# Reading a nanobody interface with SdhE

A phenylalanine stands out from a helix of our target, the FAD assembly factor SdhE from Alphaproteobacteria. A leucine and a methionine extend it into a hydrophobic patch, flanked by a lysine and an arginine. The site also takes in an acidic loop near the N-terminus.

Target sequence: MTVIPDSPDVVLRPKQKAVLFRAMRRTMSEVERIMQRFIAQELVHMDDVACDRFSELLNQSDADLWDWLTGIKTPPVSVNREDLHRLERYRRE

Starting nanobody: QVQLVESGGGLVQAGGSLRLSCAASRSLRSLVMIGWYRQAPGKQRELVADIILEESIKYADSVKGRFTIARDNAKNTAYLQMNSLKPEDTAVYYCNAEPLRSLTQELWGQGTQVTVSS

Backbone model:
């Protein structure tokens, strides 16, 4: 079989869907763009632990996320720095 | 790749109904978001409704309770049911879709005119 489909069906686990819905429904367009880029590259590779951890970041306000991603404010210690740094990579793409 | 074709527009009296269709050239199941936008003369294009997968739906405040978005994956078609139409709904309506791997790459149809007479 040598036929390769151009656009495979989207199949996501419930925790991946939860991340998708929250990430796609942002109030700031700058944050929404960053989330869209992140989702496009990362979501299909995220296991349930990663999804749960990232969901804590999604619970933060868009204003706070933007200030942390741009360096205007230092994120509090409670914010997962690894997840924030992964998200920051998509700010400048 | 995926092509989108809108249909179902036309002229209708205020209070009337129209159903817009957006036919996709390939499986809708490969598309994460399908949405409808509209642009009236002299205005910027605005979101009317979108649906993520089959589950998360958002409507513009101006159309809530009057418009319903749906997707039919078996027919590779998305719909916008428009009830209680007002002259302010007059615009070109565009279908839009986003595949998962290319969420920043937008697929747009050519648009279908909706005109609501008073």
């Amino acid at each position: 079989m040598t036929v390769i489909p151009d656009s495979p069906d989207v199949v996501l686990r419930p925790k991946q869907k939860a991340v998708l819905f929250r990430a796609m429904r942002r109030t700031m367009s700058e944050v929404e763009r960053i989330m869209q880029r992140f989702i496009a590259q990362e979501l299909v590779h995220m296991d349930d632990v990663a999804c749960d951890r990232f969901s804590e970041l999604l619970n933060q306000s868009d204003a706070d996320l933007w200030d942390w991603l741009t360096g205007i404010k230092t994120p509090p210690v409670s914010v997962n720095r690894e997840d924030l740094h992964r998200l920051e990579r998509y700010r400048r793409e | 790749q995926v092509q989108l074709v809108e249909s179902g527009g036309g002229l209708v009296q205020a209070g009337g109904s129209l159903r817009l269709s957006c036919a996709a050239s390939r499986s809708l199941r490969s598309l994460v978001m399908i949405g409808w936008y509209r642009q009236a003369p002299g205005k910027q294009r605005e979101l009317v409704a979108d649906i993520i997968l089959e589950e998360s739906i958002k409507y513009a405040d101006s159309v809530k309770g009057r418009f319903t978005i749906a997707r039919d994956n078996a027919k590779n078609t998305a719909y916008l049911q428009m009830n209680s139409l007002k002259p302010e709904d007059t615009a070109v309506y565009y279908c839009n879709a986003e595949p998962l791997r290319s969420l920043t790459q937008e697929l747009w149809g050519q648009g279908t005119q909706v005109t609501v007479s008073s």

Both chains are numbered sequentially, with no antibody numbering scheme. All structures and binding effects here are computed predictions, so experiments could tell a different story.

At the start, the binder's CDR1 runs along the target's loop from Ser7 to Val10. CDR2 covers the target's Leu20, Phe21 and Met24 and forms salt bridges with Lys17 and Arg25, while CDR3 reaches its Gln36, Ile39 and Ala40. Each candidate makes mutations in the parent sequence, meaning the best binder design so far.

## Candidate 1

Problem: Suppose L28M/S56G were present. Would the nanobody become a poorer binder?

Solution: No, it is predicted to be about as good, and the parent sequence stays. Neither leucine nor methionine at 28 has a steady target contact. Glycine at 56 gives up serine's packing on the target's Phe21 and a hydrogen bond to Arg25, but keeps the backbone hydrogen bond to that arginine. Perhaps the backbone matters more here than the side chain.

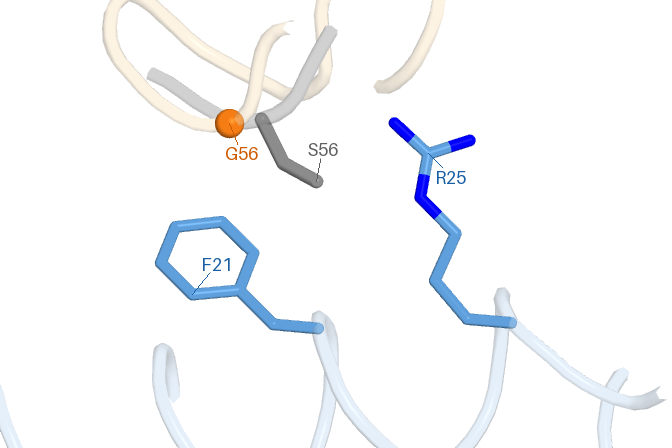
S56G beside the target's Phe21 and Arg25, with the old side chain gray, the new residue orange and target residues blue. Dashes in these pictures mark polar contacts in a single prediction; the discussion ignores those that don't recur across predictions.

## Candidate 2

Problem: What would you expect if P99R were applied to the binder?

Solution: Expect stronger binding, and P99R is carried forward. In CDR3, Pro99 has no lasting contact, and arginine only grazes the target's Ser7, so contacts explain little. Releasing proline's backbone constraint, or placing positive charge near the acidic loop, may help.

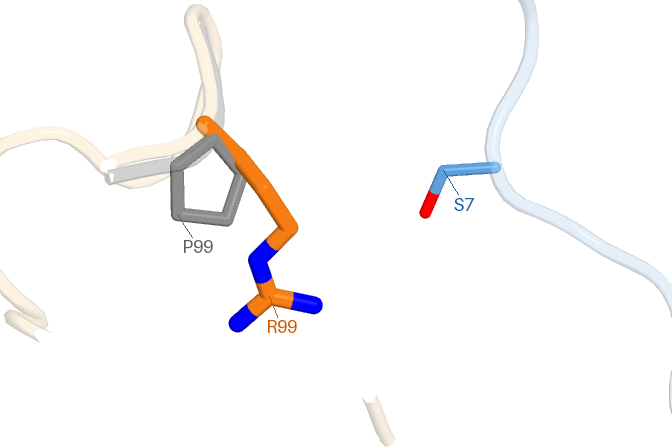
P99R beside the target's Ser7.

## Candidate 3

Problem: How does R29N alter the way the binder recognises the target?

Solution: Predicted recognition worsens, so the binder keeps Arg29. Both residues rest against the target's Asp9 and form a backbone-to-backbone hydrogen bond with its Val10. These unchanged contacts cannot explain the loss, though a neutral asparagine may forfeit longer-range attraction to the aspartate.

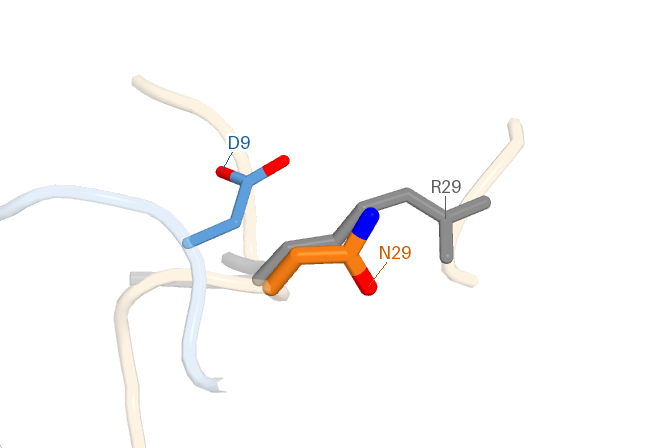
R29N beside the target's Asp9.

## Candidate 4

Problem: We are deciding which designs to keep. Should R26K/R29E/V32L bind worse than the parent sequence?

Solution: Yes, it is predicted to be far worse, with no reliable bound arrangement. In the parent sequence, Arg26 forms a salt bridge with the target's Asp6, Arg29 lies against its Asp9, and Val32 meets its Leu20. Glutamate beside an aspartate suggests repulsion, but either of the other mutations could contribute.

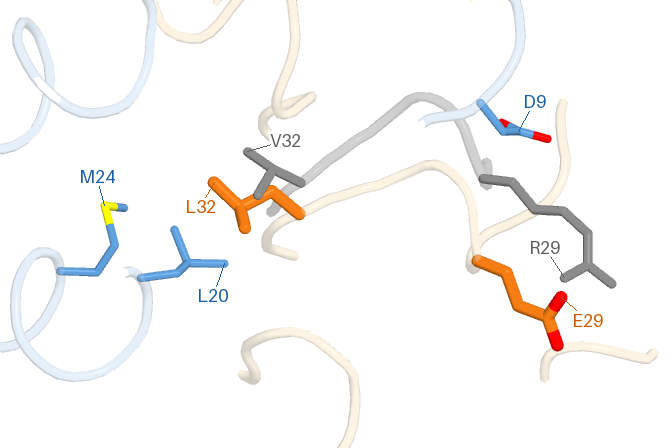
V32L and R29E with the target's Asp9, Leu20 and Met24.

## Candidate 5

Problem: Which tag fits K58I: better, worse or tie?

Solution: Worse, by a large predicted margin. The binder's Lys58 lies against the target's Arg25, whereas the isoleucine variant cannot be placed with confidence. Lysine can pack with its flexible carbon chain while its charged tip stays in water. A branched, wholly hydrophobic residue may suit that polar edge poorly.

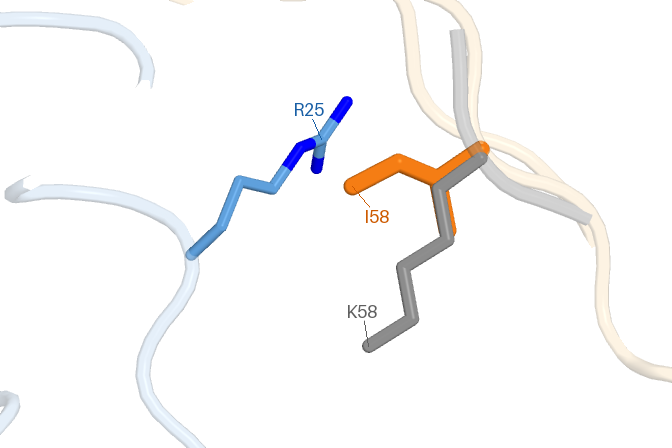
K58I laid onto the parent's pose, beside the target's Arg25.

## Candidate 6

Problem: How does L100Y change affinity for the target?

Solution: It sharply lowers predicted affinity. Tyrosine retains leucine's packing on the target's Val10 and even adds a hydrogen bond to the backbone of its Ile39, so the contacts do not account for the drop. The larger, polar-tipped ring may fit badly in these hydrophobic surroundings. An extra hydrogen bond need not improve a design.

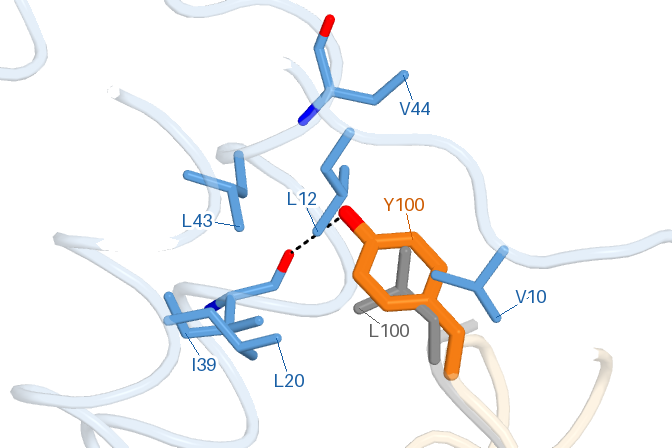
L100Y among the target's Val10, Leu12, Leu20, Ile39, Leu43 and Val44.

## Candidate 7

Problem: Suppose the binder carried E55D/T104L. Would it bind more poorly?

Solution: Yes, far more poorly in the prediction, which finds no dependable pose. The parent's Glu55 forms a salt bridge with the target's Lys17 and leans on Phe21, while its Thr104 only brushes the target's Arg37. Aspartate keeps the charge but may be too short to do both of glutamate's jobs. Its effect is not separated from that of T104L.

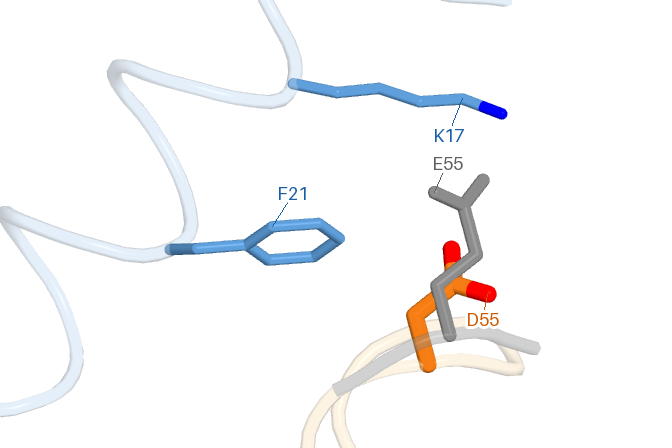
E55D with the target's Lys17 and Phe21.

## Candidate 8

Problem: What would you expect from R26Q/S30T/L53F?

Solution: Expect much weaker binding, with the binder's placement uncertain. The parent's Leu53 nestles among the target's Val10, Lys17, Leu20 and Phe21, where a rigid ring may be too bulky. Glutamine at 26 also removes the charge that pairs with the target's Asp6, and threonine at 30 adds a branch beside its Ser7. Any of these could be responsible.

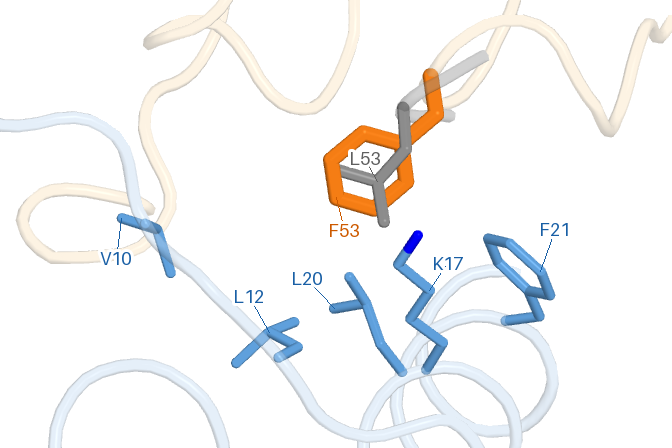
L53F among the target's Val10, Leu12, Lys17, Leu20 and Phe21.

## Candidate 9

Problem: How does S30F/L53S/R99E alter recognition?

Solution: Modelled recognition worsens greatly, and no convincing complex emerges. Serine at 53 strips away the leucine that meets the hydrophobic patch, phenylalanine at 30 brings bulk to the target's Ser7, and glutamate at 99 reverses a charge near the acidic loop. Each is a plausible cost, but none is isolated.

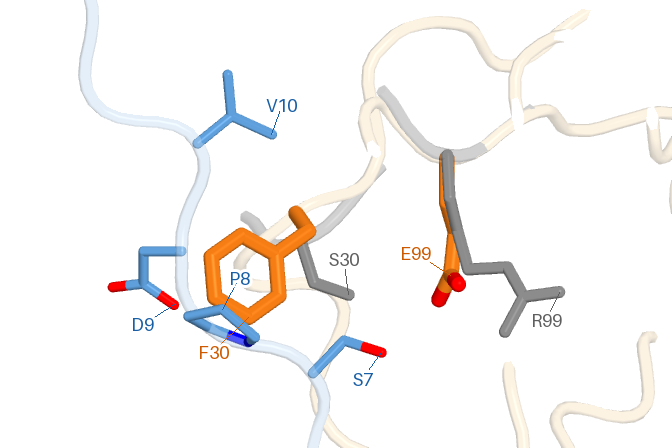
S30F and R99E laid onto the parent's pose, with the target's Ser7, Pro8, Asp9 and Val10.

## Candidate 10

Problem: Should L28M/T104G bind worse than the parent sequence?

Solution: No, it is predicted to bind better, and both mutations join P99R. Position 28 still lacks a steady contact, and position 104 trades a glancing touch on the target's Arg37 for one on Gln36. Elsewhere, the binder's Ser27 gains a hydrogen bond to the target's Asp9. The benefit may be indirect, arising from how the binder's loops settle.

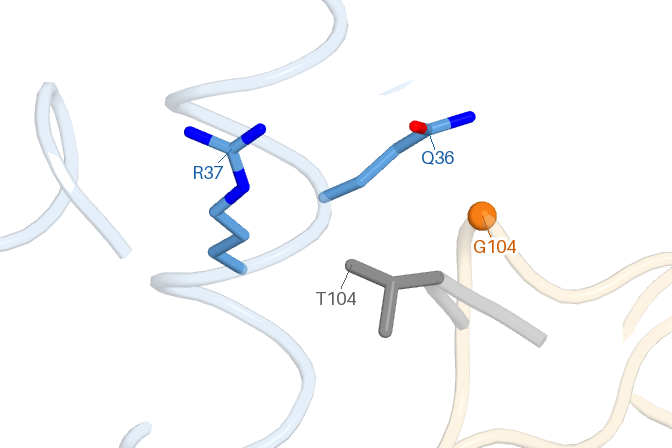
T104G with the target's Gln36 and Arg37.

## Candidate 11

Problem: Would you tag S30Y better, worse or tie?

Solution: Worse, as computed. Tyrosine packs against the target's Ser7 as serine does, but its neighbours change. The binder's Arg29 gains a salt bridge to the target's Asp9, while its Ser27 loses the hydrogen bond there and its Arg26 stops packing on the target's Asp6. The large ring may shift CDR1 along the acidic loop.

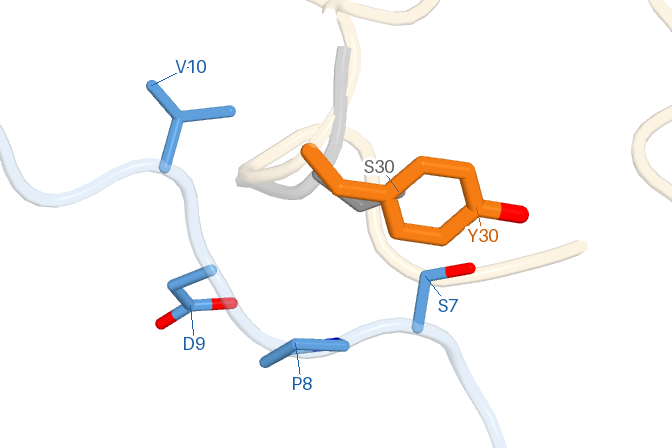
S30Y with the target's Ser7, Pro8, Asp9 and Val10.

## Candidate 12

Problem: What does L31Y/D50F do to affinity?

Solution: Predicted affinity falls steeply, leaving no trustworthy pose. The parent's Leu31 hardly reaches the target's Val10, but its Asp50 forms a salt bridge with the target's Arg25. Phenylalanine cannot supply that countercharge, which makes D50F the natural suspect without clearing L31Y.

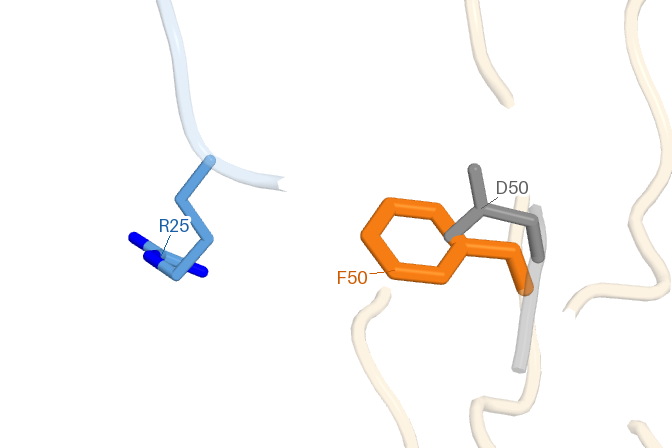
D50F beside the target's Arg25.

## Candidate 13

Problem: Suppose S27L/L103V were present. Would this be a poorer binder?

Solution: Yes, a poorer one by prediction. The binder's Leu103 spans the target's Met24, Gln36 and Ile39, while the shorter valine keeps only Gln36. Leucine at 27 exchanges a hydrogen bond to the target's Asp9 for packing on Asp6, which the binder's Arg26 loses. New packing from the binder's Val32 and Arg101, onto the target's Met24 and Val44 respectively, apparently does not compensate.

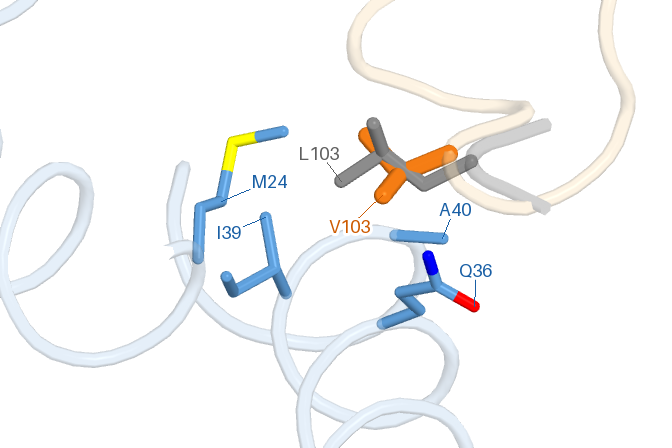
L103V with the target's Met24, Gln36, Ile39 and Ala40.

## Candidate 14

Problem: What would you expect if M33N/L103I were applied?

Solution: Expect far weaker binding, without a well-defined complex. The parent's Met33 and Leu103 both press on the target's Met24, and the leucine also reaches Gln36 and Ile39. Asparagine is shorter and more polar than methionine, and isoleucine branches nearer the backbone than leucine. Together they may leave that hydrophobic surface poorly covered.

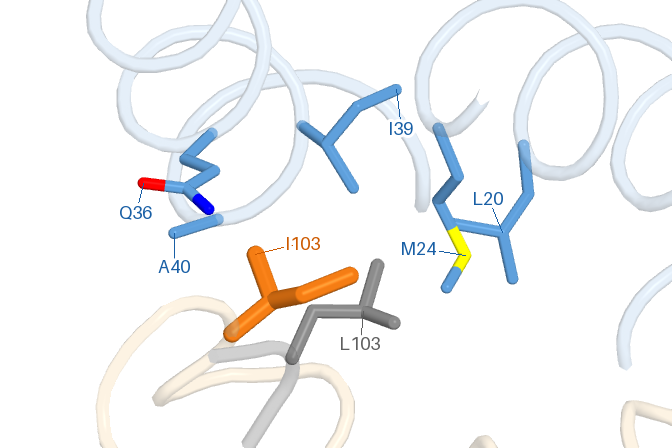
L103I with the target's Leu20, Met24, Gln36, Ile39 and Ala40.

## Candidate 15

Problem: How does S27R/S56R/K58N affect recognition of the target?

Solution: Recognition is predicted to worsen. Arginine at 27 turns a hydrogen bond with the target's Asp9 into a salt bridge, although the binder's Arg26 loses its packing on the target's Asp6. Arginine at 56 still meets the target's Phe21 but loses the hydrogen bonds to Arg25, which asparagine at 58 now scarcely touches. A looser hold on that arginine may outweigh the new bridge.

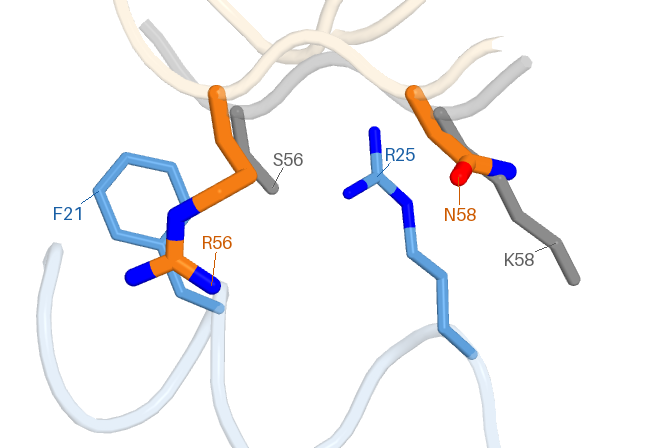
S56R and K58N with the target's Phe21 and Arg25.

## Candidate 16

Problem: Should S56N/E98Q/R99H bind worse than the parent sequence?

Solution: No, its predicted binding is better, and all three mutations are kept. Asparagine at 56 preserves serine's contacts with the target's Phe21 and Arg25, and position 98 still only skims its Gln36. Histidine at 99 packs against and hydrogen-bonds to the target's Ser7, which arginine merely grazes. That gain may offset the loss of the binder's Ser27 bond to the target's Asp9 and of its Met33 packing on the target's Met24, but no single mutation can take the credit.

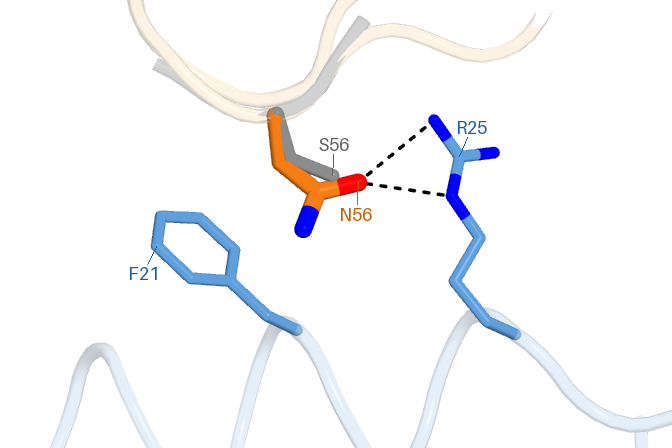
S56N with the target's Phe21 and Arg25.

## Candidate 17

Problem: Is S27P/S30G better, worse or a tie?

Solution: Worse, in the prediction. Proline at 27 loses a faint contact with the target's Asp9. Glycine at 30 replaces packing on the target's Ser7 with light touches on Ser7, Pro8 and Val10. Although the binder's Arg29 gains a salt bridge to the target's Asp9, stiffening one point of CDR1 while loosening another may spoil its fit.

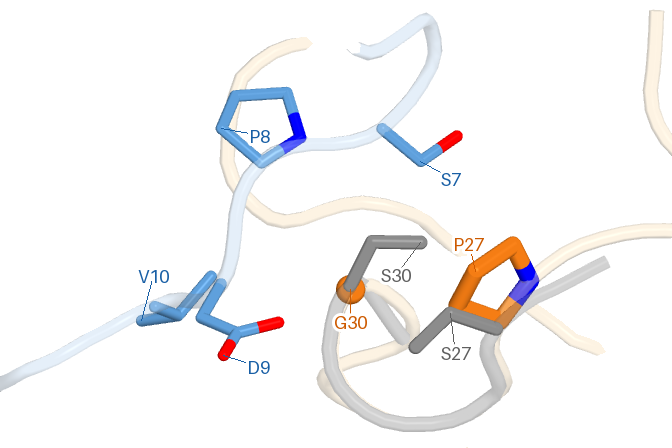
S30G and S27P with the target's Ser7, Pro8, Asp9 and Val10.

## Candidate 18

Problem: How does S30Q/I52K/E55Q change affinity?

Solution: It greatly lowers modelled affinity, and the bound position becomes uncertain. The parent's Ile52 covers the target's Leu20, Phe21, Met24 and Arg25, so lysine would put positive charge on a hydrophobic patch beside an arginine. Glutamine at 55 cannot form the salt bridge to the target's Lys17, and glutamine at 30 may crowd its Ser7. All three could contribute.

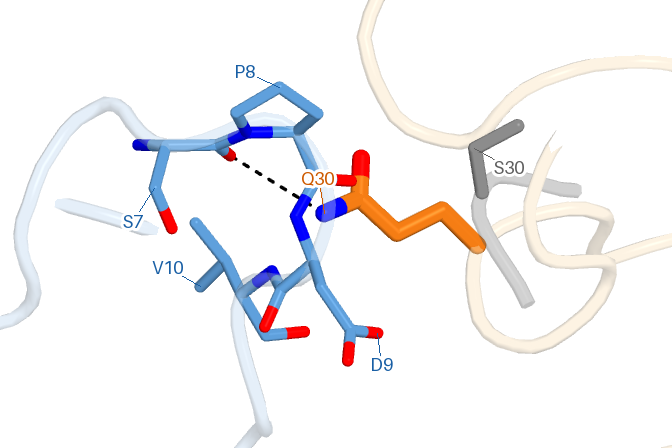
S30Q with the target's Ser7, Pro8, Asp9 and Val10.

## The resulting design

The best design is candidate 16, which differs from the start by L28M/S56N/E98Q/P99H/T104G and is predicted to bind far better.

Final sequence: QVQLVESGGGLVQAGGSLRLSCAASRSMRSLVMIGWYRQAPGKQRELVADIILEENIKYADSVKGRFTIARDNAKNTAYLQMNSLKPEDTAVYYCNAQHLRSLGQELWGQGTQVTVSS

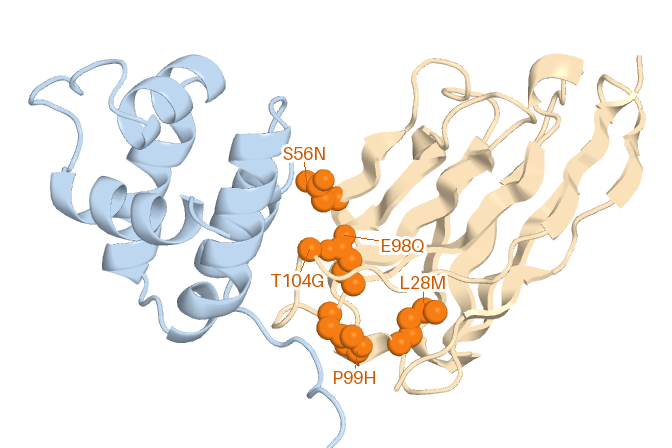
The whole final complex, with the target pale blue, the binder pale orange and side chains that differ from the start as orange spheres.

So what does SdhE want? The predictions favor aliphatic side chains on its hydrophobic surface: the binder's Ile52 and Leu53 around the target's Phe21, Leu100 against the target's Val10, and Leu103 reaching the target's Met24 and Ile39. At the rim, they favor the binder's acidic Asp50 and Glu55 opposite the target's Arg25 and Lys17, lysine at 58, and a residue at 56 that preserves the backbone hydrogen bond to that arginine. Along the acidic loop, they favor binder arginines at 26 and 29, a small serine at 30, and histidine at 99 against the target's Ser7.

The clearest things to avoid, each tried alone, are asparagine at 29, tyrosine at 30 or 100, and isoleucine at 58. Combined mutations suggest, less firmly, that the predictions also disfavor resizing the central hydrophobic side chains, making them polar, or removing the acids beside them. The predicted gains come from the margins of the interface, with that centre left in place.